The binder covered a largely nonpolar patch on orotate phosphoribosyltransferase from Alphaproteobacteria, where helices ran beside a strand and loops, with charged side chains around the rim. An 88-residue minibinder, it met this surface with its second and third helices and the loop leading into the second.

Target sequence: MSSETKLLLSDLARQIAEVATLEGEFVLRSGQVSARYFDKYSFEGLPHILRPLARAMSELLPPETEIIAGLELGGVPLVTAMSLETGLPAAFVRKEPKSYGTCRAIEGQNLTGRKVVFVEDVISTGGAVADALRLATQEGADVRAVVCAIWRGDDAPAIHAAPELPVYPVFTRADLEVQLGDQACQMESQ

Starting binder sequence: MEMTNKEALKYLEEIEKVVNENKEKIDKESSYPVKFMKVIIELAREKLLENLGKPADPGIKNAMYFLLEFLDKAGDAEGFEEVLKEVQ

Modelled complex:
């Protein structure tokens, strides 16, 4: 990784941390109370953050990638920006199937026999990824990896229910916390 | 038979008009908020303007497809049937 690339990623981490961190008193999903909260949707709506983030995520794609698939909701702006950057076909995976016909949870592409990489914004536990993997595998997709903007899990990046699936984050929780200058700062995805 | 970036820009502007005219409805009735649609529109416009004579690549087609799918959820995709054929 070049010195220029490291500076660009560090600046991007700082911008994300500044935009997405809320101060106050927040009850997290764990039940813990935190003085800070991470609002992941705040940065995905900003083109000056989304575009360089999508470029960074695109650089993590395995070279054999045929389709990128974003997980609804936060993965959709990212996978779209990555598709615009790379020219790769994009799909997205719904939380809920379509409300008509033989409802499909996966839209935009036929995944059968294709090498697919999932795209997600923030991963803590990977439950959504595991659900999407099951659906895509049922369609005959060859899911090769997950690329995410931010890994917030406690351990090395991995999906508990699918430990063989590589997870490639642009940033970890620590990368963002360094930018805030608060070593006790805890961030929770929504 | 092959959509150019100039043609795609025209369609994108039509999509943007519908989004702007219906933003309260779309935010209320769709799972995909207007601010994400506007970011996608801005990114697609920037790429299209790099070379208007070039054929639209899969990224442009995918972006327009996603925008049209989310307009359809809000009931605002009427009139885009021909565009939908071109981006699938």
């Amino acid at each position: 990784m070049s010195s220029e690339t490291k500076l660009l990623l560090s600046d991007l981490a700082r911008q994300i941390a500044e935009v997405a961190t809320l101060e106050g008193e927040f009850v997290l999903r764990s039940g813990q109370v935190s003085a800070r909260y991470f609002d992941k949707y705040s940065f995905e709506g900003l083109p000056h953050i989304l575009r360089p983030l999508a470029r960074a995520m695109s650089e993590l794609l395995p070279p054999e990638t045929e389709i990128i698939a974003g997980l609804e909701l936060g993965g959709v702006p990212l996978v779209t920006a990555m598709s615009l950057e790379t020219g790769l076909p994009a799909a997205f995976v719904r939380k809920e199937p379509k409300s008509y016909g033989t409802c499909r949870a996966i839209e935009g592409q036929n995944l059968t026999g294709r090498k697919v990489v999932f795209v997600e914004d923030v991963i803590s536990t990977g439950g959504a990824v595991a659900d999407a993997l099951r659906l895509a595998t049922q369609e005959g997709a060859d899911v090769r990896a997950v690329v995410c903007a931010i890994w917030r899990g406690d351990d090395a990046p991995a999906i508990h229910a699918a430990p063989e699936l590589p997870v490639y984050p642009v940033f970890t929780r620590a990368d963002l916390e360094v930018q805030l200058g608060d070593q006790a700062c805890q961030m929770e995805s929504q | 038979m092959e959509m150019t970036n100039k043609e795609a820009l025209k369609y994108l502007e039509e999509i943007e008009k519908v989004v702007n005219e219906n933003k309260e409805k779309i935010d209320k009735e769709s799972s995909y908020p207007v601010k994400f649609m506007k970011v996608i529109i801005e990114l697609a416009r920037e790429k299209l303007l790099e070379n208007l004579g070039k054929p639209a690549d899969p990224g442009i087609k995918n972006a327009m497809y996603f925008l049209l799918e989310f307009l359809d959820k809000a009931g605002d995709a009427e009139g885009f049937e021909e565009v939908l054929k071109e981006v699938q």

All structures and effects on binding were computed, not measured, and may be mistaken. Each candidate was made by substitution in the best binder so far, called the parent, and was compared with it.

The first candidate changed alanine 44 to glutamate in the second helix, where the alanine had only grazed the target's Leu84. Predicted affinity decreased sharply. The glutamate pressed against Leu84, and the binder's Lys47 lost its hydrogen bond to that leucine's backbone. A larger, charged side chain probably suited this nonpolar spot poorly and disturbed its neighbour.

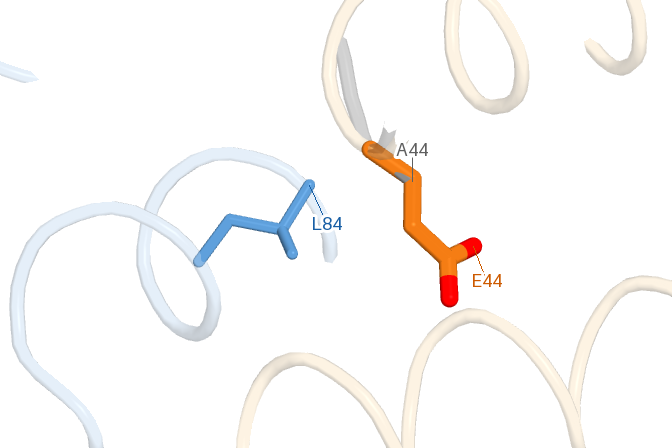
Alanine 44 to glutamate beside the target's Leu84, with the old side chain gray, the new one orange and the target blue. Here and below, any dashes link polar atoms that lie close in one sampled model; only those that persist from model to model count as bonds in the text.

In the binder's loop, changing serine 31 to threonine altered a residue in faint contact with the target's Glu72 and Leu73. The candidate was level with the parent by the score and was not kept. Threonine stayed just as peripheral, suggesting that its extra methyl group had little to do, although the binder's Phe70 gained contact with the target's Val76.

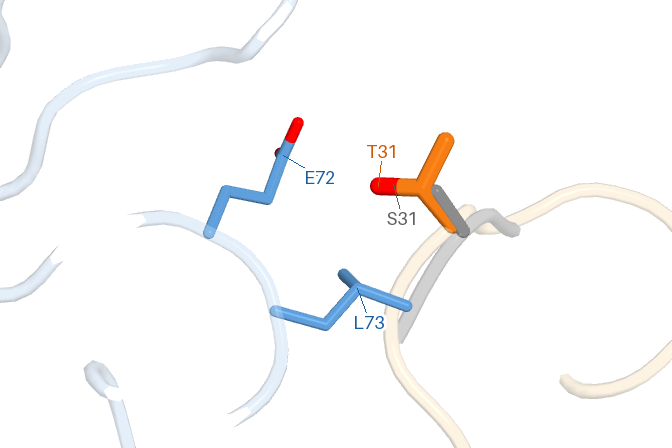
Serine 31 to threonine near the target's Glu72 and Leu73.

Two substitutions came together in the third helix, phenylalanine 66 to isoleucine and lysine 73 to aspartate. The ring had rested on the target's Thr80, Ala90, Ala91 and Phe92, while the lysine had paired with the target's Glu72 but lain near its positive Arg94. Predicted affinity increased, and this candidate became the parent.

Ile66 retained Thr80 and Phe92, Asp73 formed a salt bridge with Arg94, and the binder's Tyr65 and Glu69 also settled against Phe92. Turning repulsion into attraction may have helped, as may a smaller side chain against the target's strand, but their contributions could not be separated.

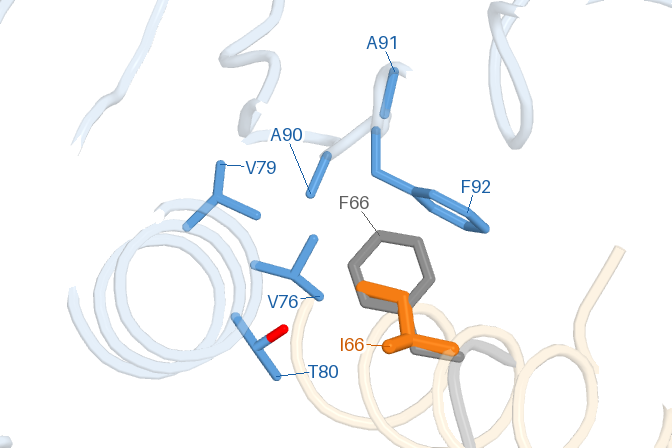
Phenylalanine 66 to isoleucine among target residues including Thr80, Ala90 and Phe92.

The next substitution, glutamate 42 to valine, fell where the second helix lay against the target's Pro47. It proved superior by the score and was carried forward. Valine kept the proline contact, probably offering that nonpolar ring a better partner than a charged side chain. Elsewhere, the binder's Asp73 gained a hydrogen bond to the target's Tyr100, and the binder's Tyr32 left the target's Leu73.

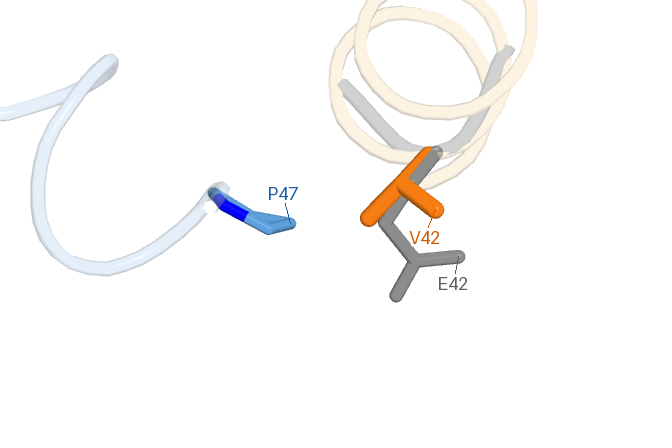
Glutamate 42 to valine beside the target's Pro47.

Another candidate combined phenylalanine 36 to methionine with isoleucine 40 to methionine, both in the second helix. The phenylalanine had touched the target's Tyr41, Glu44 and Pro77, and the isoleucine its Thr80. The pair decreased predicted affinity. Met36 traded the ring's partners for the target's Gly45, while Met40 stayed on Thr80, and the binder's Ala63, Ile66 and Asp73 lost contacts. Flexible chains may have filled these sites less well than rigid ones, though neither substitution could be blamed alone.

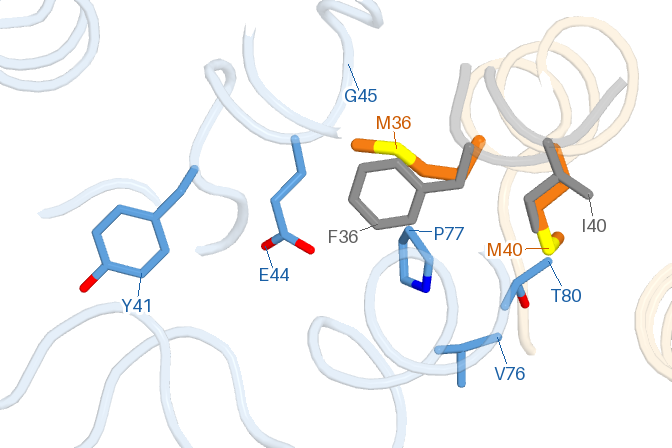
Phenylalanine 36 to methionine and isoleucine 40 to methionine, with target residues including Tyr41, Glu44, Gly45, Pro77 and Thr80.

Phenylalanine 36 to histidine was then paired with leucine 43 to valine. The phenylalanine had the same partners as before, and the leucine had reached the target's Leu50, Arg51 and Ala81. By the score, this candidate was inferior. His36 kept only Glu44, and Val43 met the target's Pro47, Arg51 and Leu84, amid gains and losses elsewhere. A more polar ring, a shorter aliphatic chain or both probably covered the nonpolar surface less well.

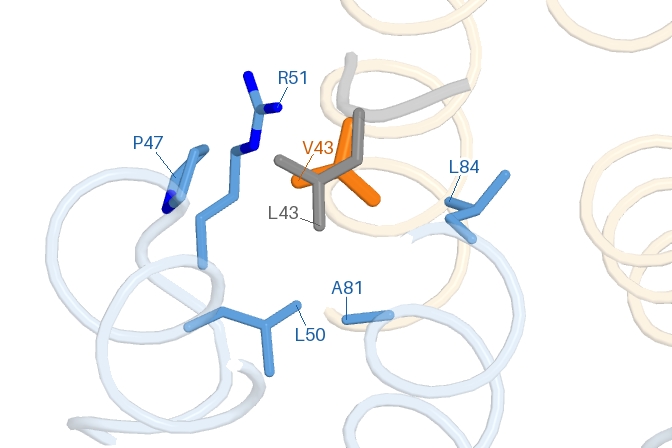
Leucine 43 to valine among the target's Pro47, Leu50, Arg51, Ala81 and Leu84.

In the third helix, isoleucine 66 to tyrosine accompanied aspartate 72 to arginine. The isoleucine had contacted the target's Thr80 and Phe92, and the aspartate had brushed its Tyr100. Predicted affinity decreased. Tyr66 lay on the target's Val76 instead, which lost contact with the binder's Tyr32, while Arg72 leaned on Tyr100 near the target's Lys98. Crowding by the ring and repulsion between positive charges were both plausible causes.

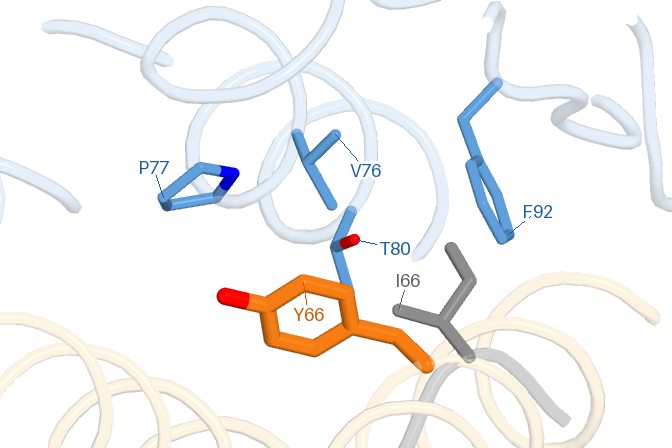
Isoleucine 66 to tyrosine with the target's Val76, Pro77, Thr80 and Phe92.

Changing valine 42 to serine revisited the contact with the target's Pro47. The result was inferior by the score, so valine stayed. The small, polar serine scarcely reached the proline. Since valine had also outranked glutamate, the position appeared to favor a nonpolar side chain large enough to meet the ring.

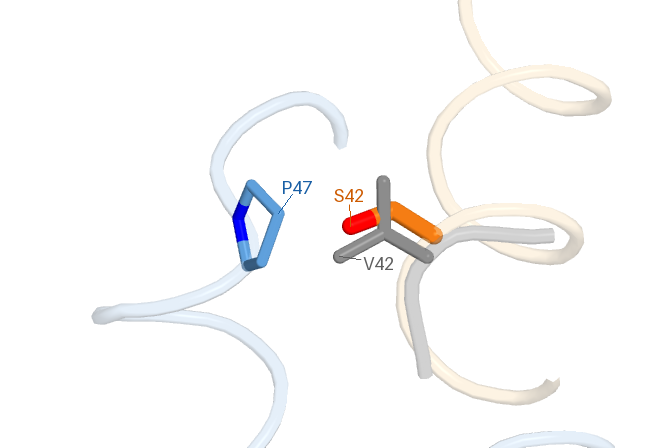
Valine 42 to serine beside the target's Pro47.

Substituting phenylalanine 36 to tyrosine added a hydroxyl to the ring that touched the target's Tyr41, Glu44 and Pro77. Predicted affinity was essentially unchanged, and the parent was retained. Tyrosine kept the same partners, which suggested that the shared aromatic ring did the work.

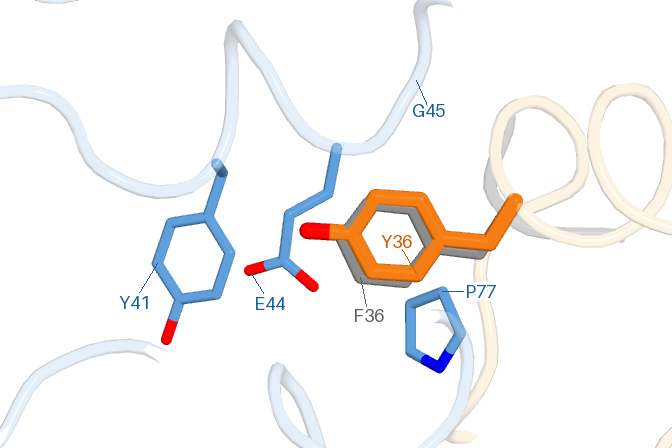
Phenylalanine 36 to tyrosine with target residues including Tyr41, Glu44 and Pro77.

Back in the loop, tyrosine 32 to leucine replaced a ring lying on the target's Val76 and Pro77. This increased predicted affinity and gave a new parent. Leucine contacted the target's Leu73 and Val76, the binder's Pro33 and Phe36 also closed onto Leu73, and the binder's Asp72 formed a salt bridge with the target's Lys98. The smaller hydrophobic side chain probably let the loop fit more snugly.

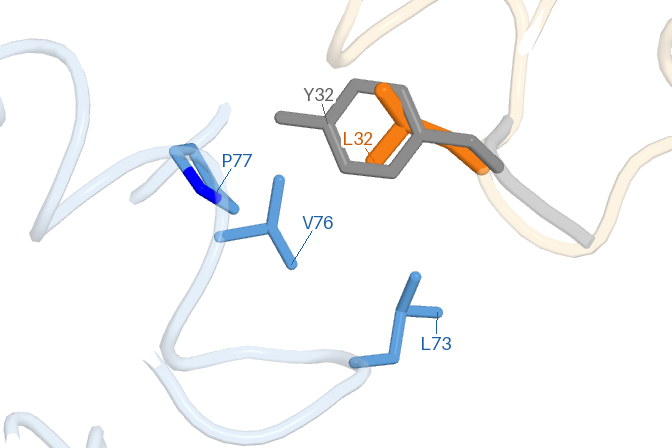
Tyrosine 32 to leucine with the target's Leu73, Val76 and Pro77.

The following candidate changed glutamate 46 to alanine in the second helix, where the glutamate had formed a salt bridge with the target's Arg51. A large decrease in predicted affinity followed. Alanine made no lasting contact, and the binder shifted, its Leu32 and Pro33 leaving the target's Leu73 and its Phe36 leaving the target's Gly45. The charge pair apparently helped to position even distant parts of the interface.

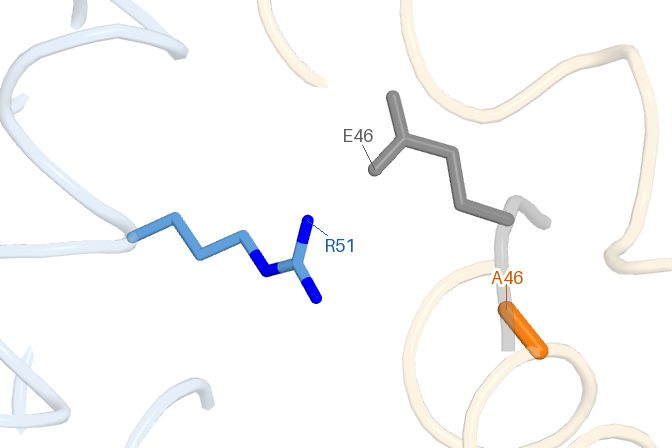
Glutamate 46 to alanine beside the target's Arg51.

On the same helix, valine 39 to methionine lengthened a side chain that sat against the target's Gly45, Pro47 and Leu50. This candidate was far inferior by the score. Methionine kept those partners and added the target's Leu46, while the binder's Asn62 lost its hydrogen bond to the target's Gln109. The contacts did not readily explain so large an effect, though the space may have been too tight for methionine.

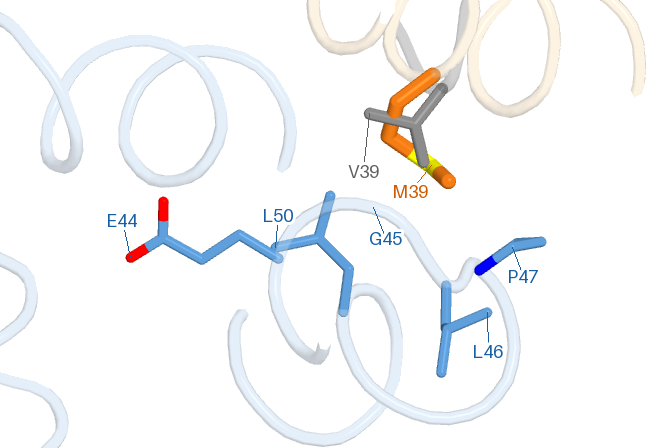
Valine 39 to methionine among target residues including Gly45, Leu46, Pro47 and Leu50.

Glutamate 69 to lysine reversed a charge on the third helix. The glutamate had touched the target's Phe92 and held its Lys98 by a salt bridge and a backbone hydrogen bond, but also lay near the target's negative Glu107. Predicted affinity held steady, and glutamate was kept. Lysine remained on Phe92 and paired with Glu107, so one favorable pairing seemed to have replaced another.

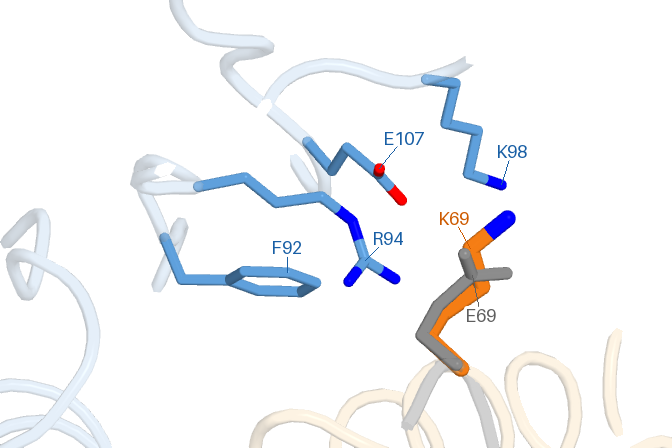
Glutamate 69 to lysine with the target's Phe92, Arg94, Lys98 and Glu107.

A helical turn away, tyrosine 65 to phenylalanine removed the hydroxyl from a ring resting on the target's Phe92 and Gly108. The score placed it about even with the parent, which stayed. Phenylalanine made the same contacts, implying that the hydroxyl contributed little.

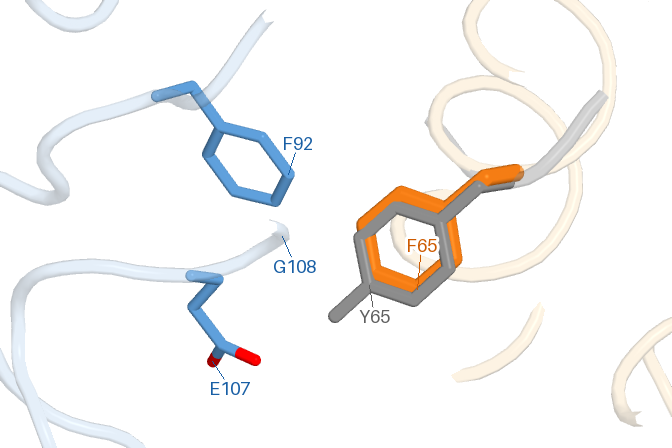
Tyrosine 65 to phenylalanine near the target's Phe92, Glu107 and Gly108.

Alanine 63 to asparagine altered a third-helix residue that faced the target's Leu84. Here predicted affinity decreased. Asparagine touched the target's Thr80 as well as Leu84, and the binder's Asp72 gained a backbone hydrogen bond with the target's Tyr100. However, the binder's Ala44 and Tyr65 parted from the target's Leu84 and Phe92, respectively. A larger, polar group probably fitted poorly into this close nonpolar contact.

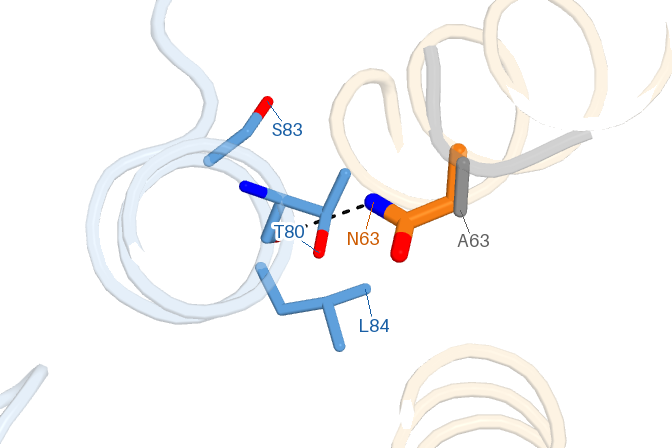
Alanine 63 to asparagine with the target's Thr80, Ser83 and Leu84.

Next to it, asparagine 62 to valine replaced a residue that hydrogen-bonded to the target's Ser83, Gln109 and Leu88 backbone and touched its Pro89 and Ala90. The candidate was comparable by the score and was not adopted. Valine gave up the hydrogen bonds but lay against Ser83, Pro89 and Ala90. Polar groups must shed water to bond at an interface, so nonpolar contact may have been worth about as much.

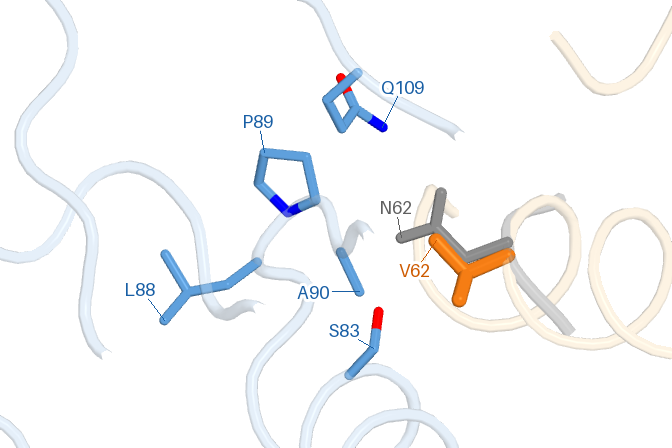
Asparagine 62 to valine among the target's Ser83, Leu88, Pro89, Ala90 and Gln109.

Phenylalanine 36 to tyrosine recurred in the parent carrying Leu32, where the ring touched the target's Glu44, Gly45, Leu73 and Pro77. There was no appreciable change in predicted affinity, and phenylalanine remained. Tyrosine preserved these contacts and added a hydrogen bond to the backbone of the target's Tyr41, which perhaps only repaid the cost of taking the hydroxyl out of water.

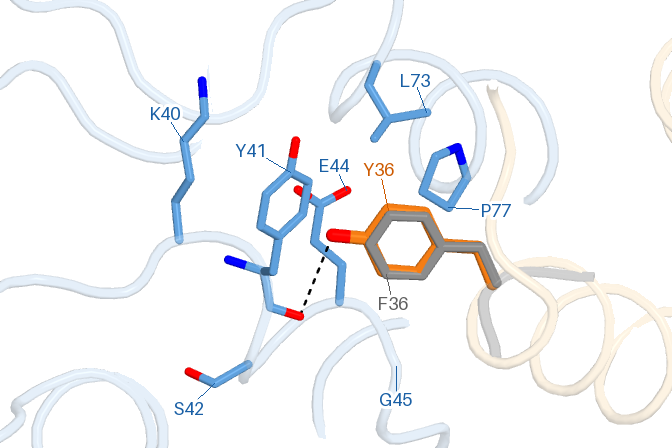
Phenylalanine 36 to tyrosine with target residues including Tyr41, Glu44, Gly45, Leu73 and Pro77.

The best design overall carried tyrosine 32 to leucine, glutamate 42 to valine, phenylalanine 66 to isoleucine and lysine 73 to aspartate. It was far superior to the start by the score, and its interface was predicted with confidence.

Final binder sequence: MEMTNKEALKYLEEIEKVVNENKEKIDKESSLPVKFMKVIIVLAREKLLENLGKPADPGIKNAMYILLEFLDDAGDAEGFEEVLKEVQ

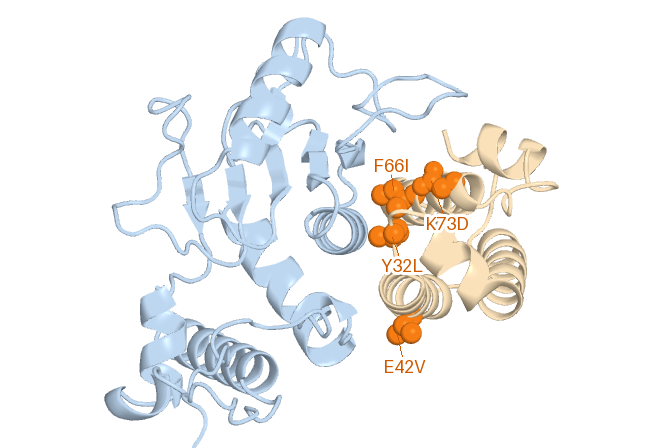
The final complex, with the target pale blue, the binder pale orange and the side chains that differ from the start as orange spheres.

Against this target, the predictions favored nonpolar side chains of closely matched size: leucine at binder position 32 for the target's Leu73 and Val76, and valines at 39 and 42 around its Pro47. Binder position 36 accepted phenylalanine or tyrosine, as did 65. The binder's Ile40, Leu43 and Ile66 completed the nonpolar face, although the evidence for each came only from paired substitutions.

At the rim, the predictions strongly favored keeping the binder's Glu46 opposite the target's Arg51. More tentatively, they favored aspartates at binder positions 72 and 73 near the target's Lys98 and Arg94. Binder position 69 tolerated either charge, 62 took asparagine or valine, and 31 took serine or threonine. The predictions argued against lengthening the binder's Val39, placing a polar residue at 42, or replacing its Ala44 and Ala63 with larger charged or polar side chains beside the target's Leu84.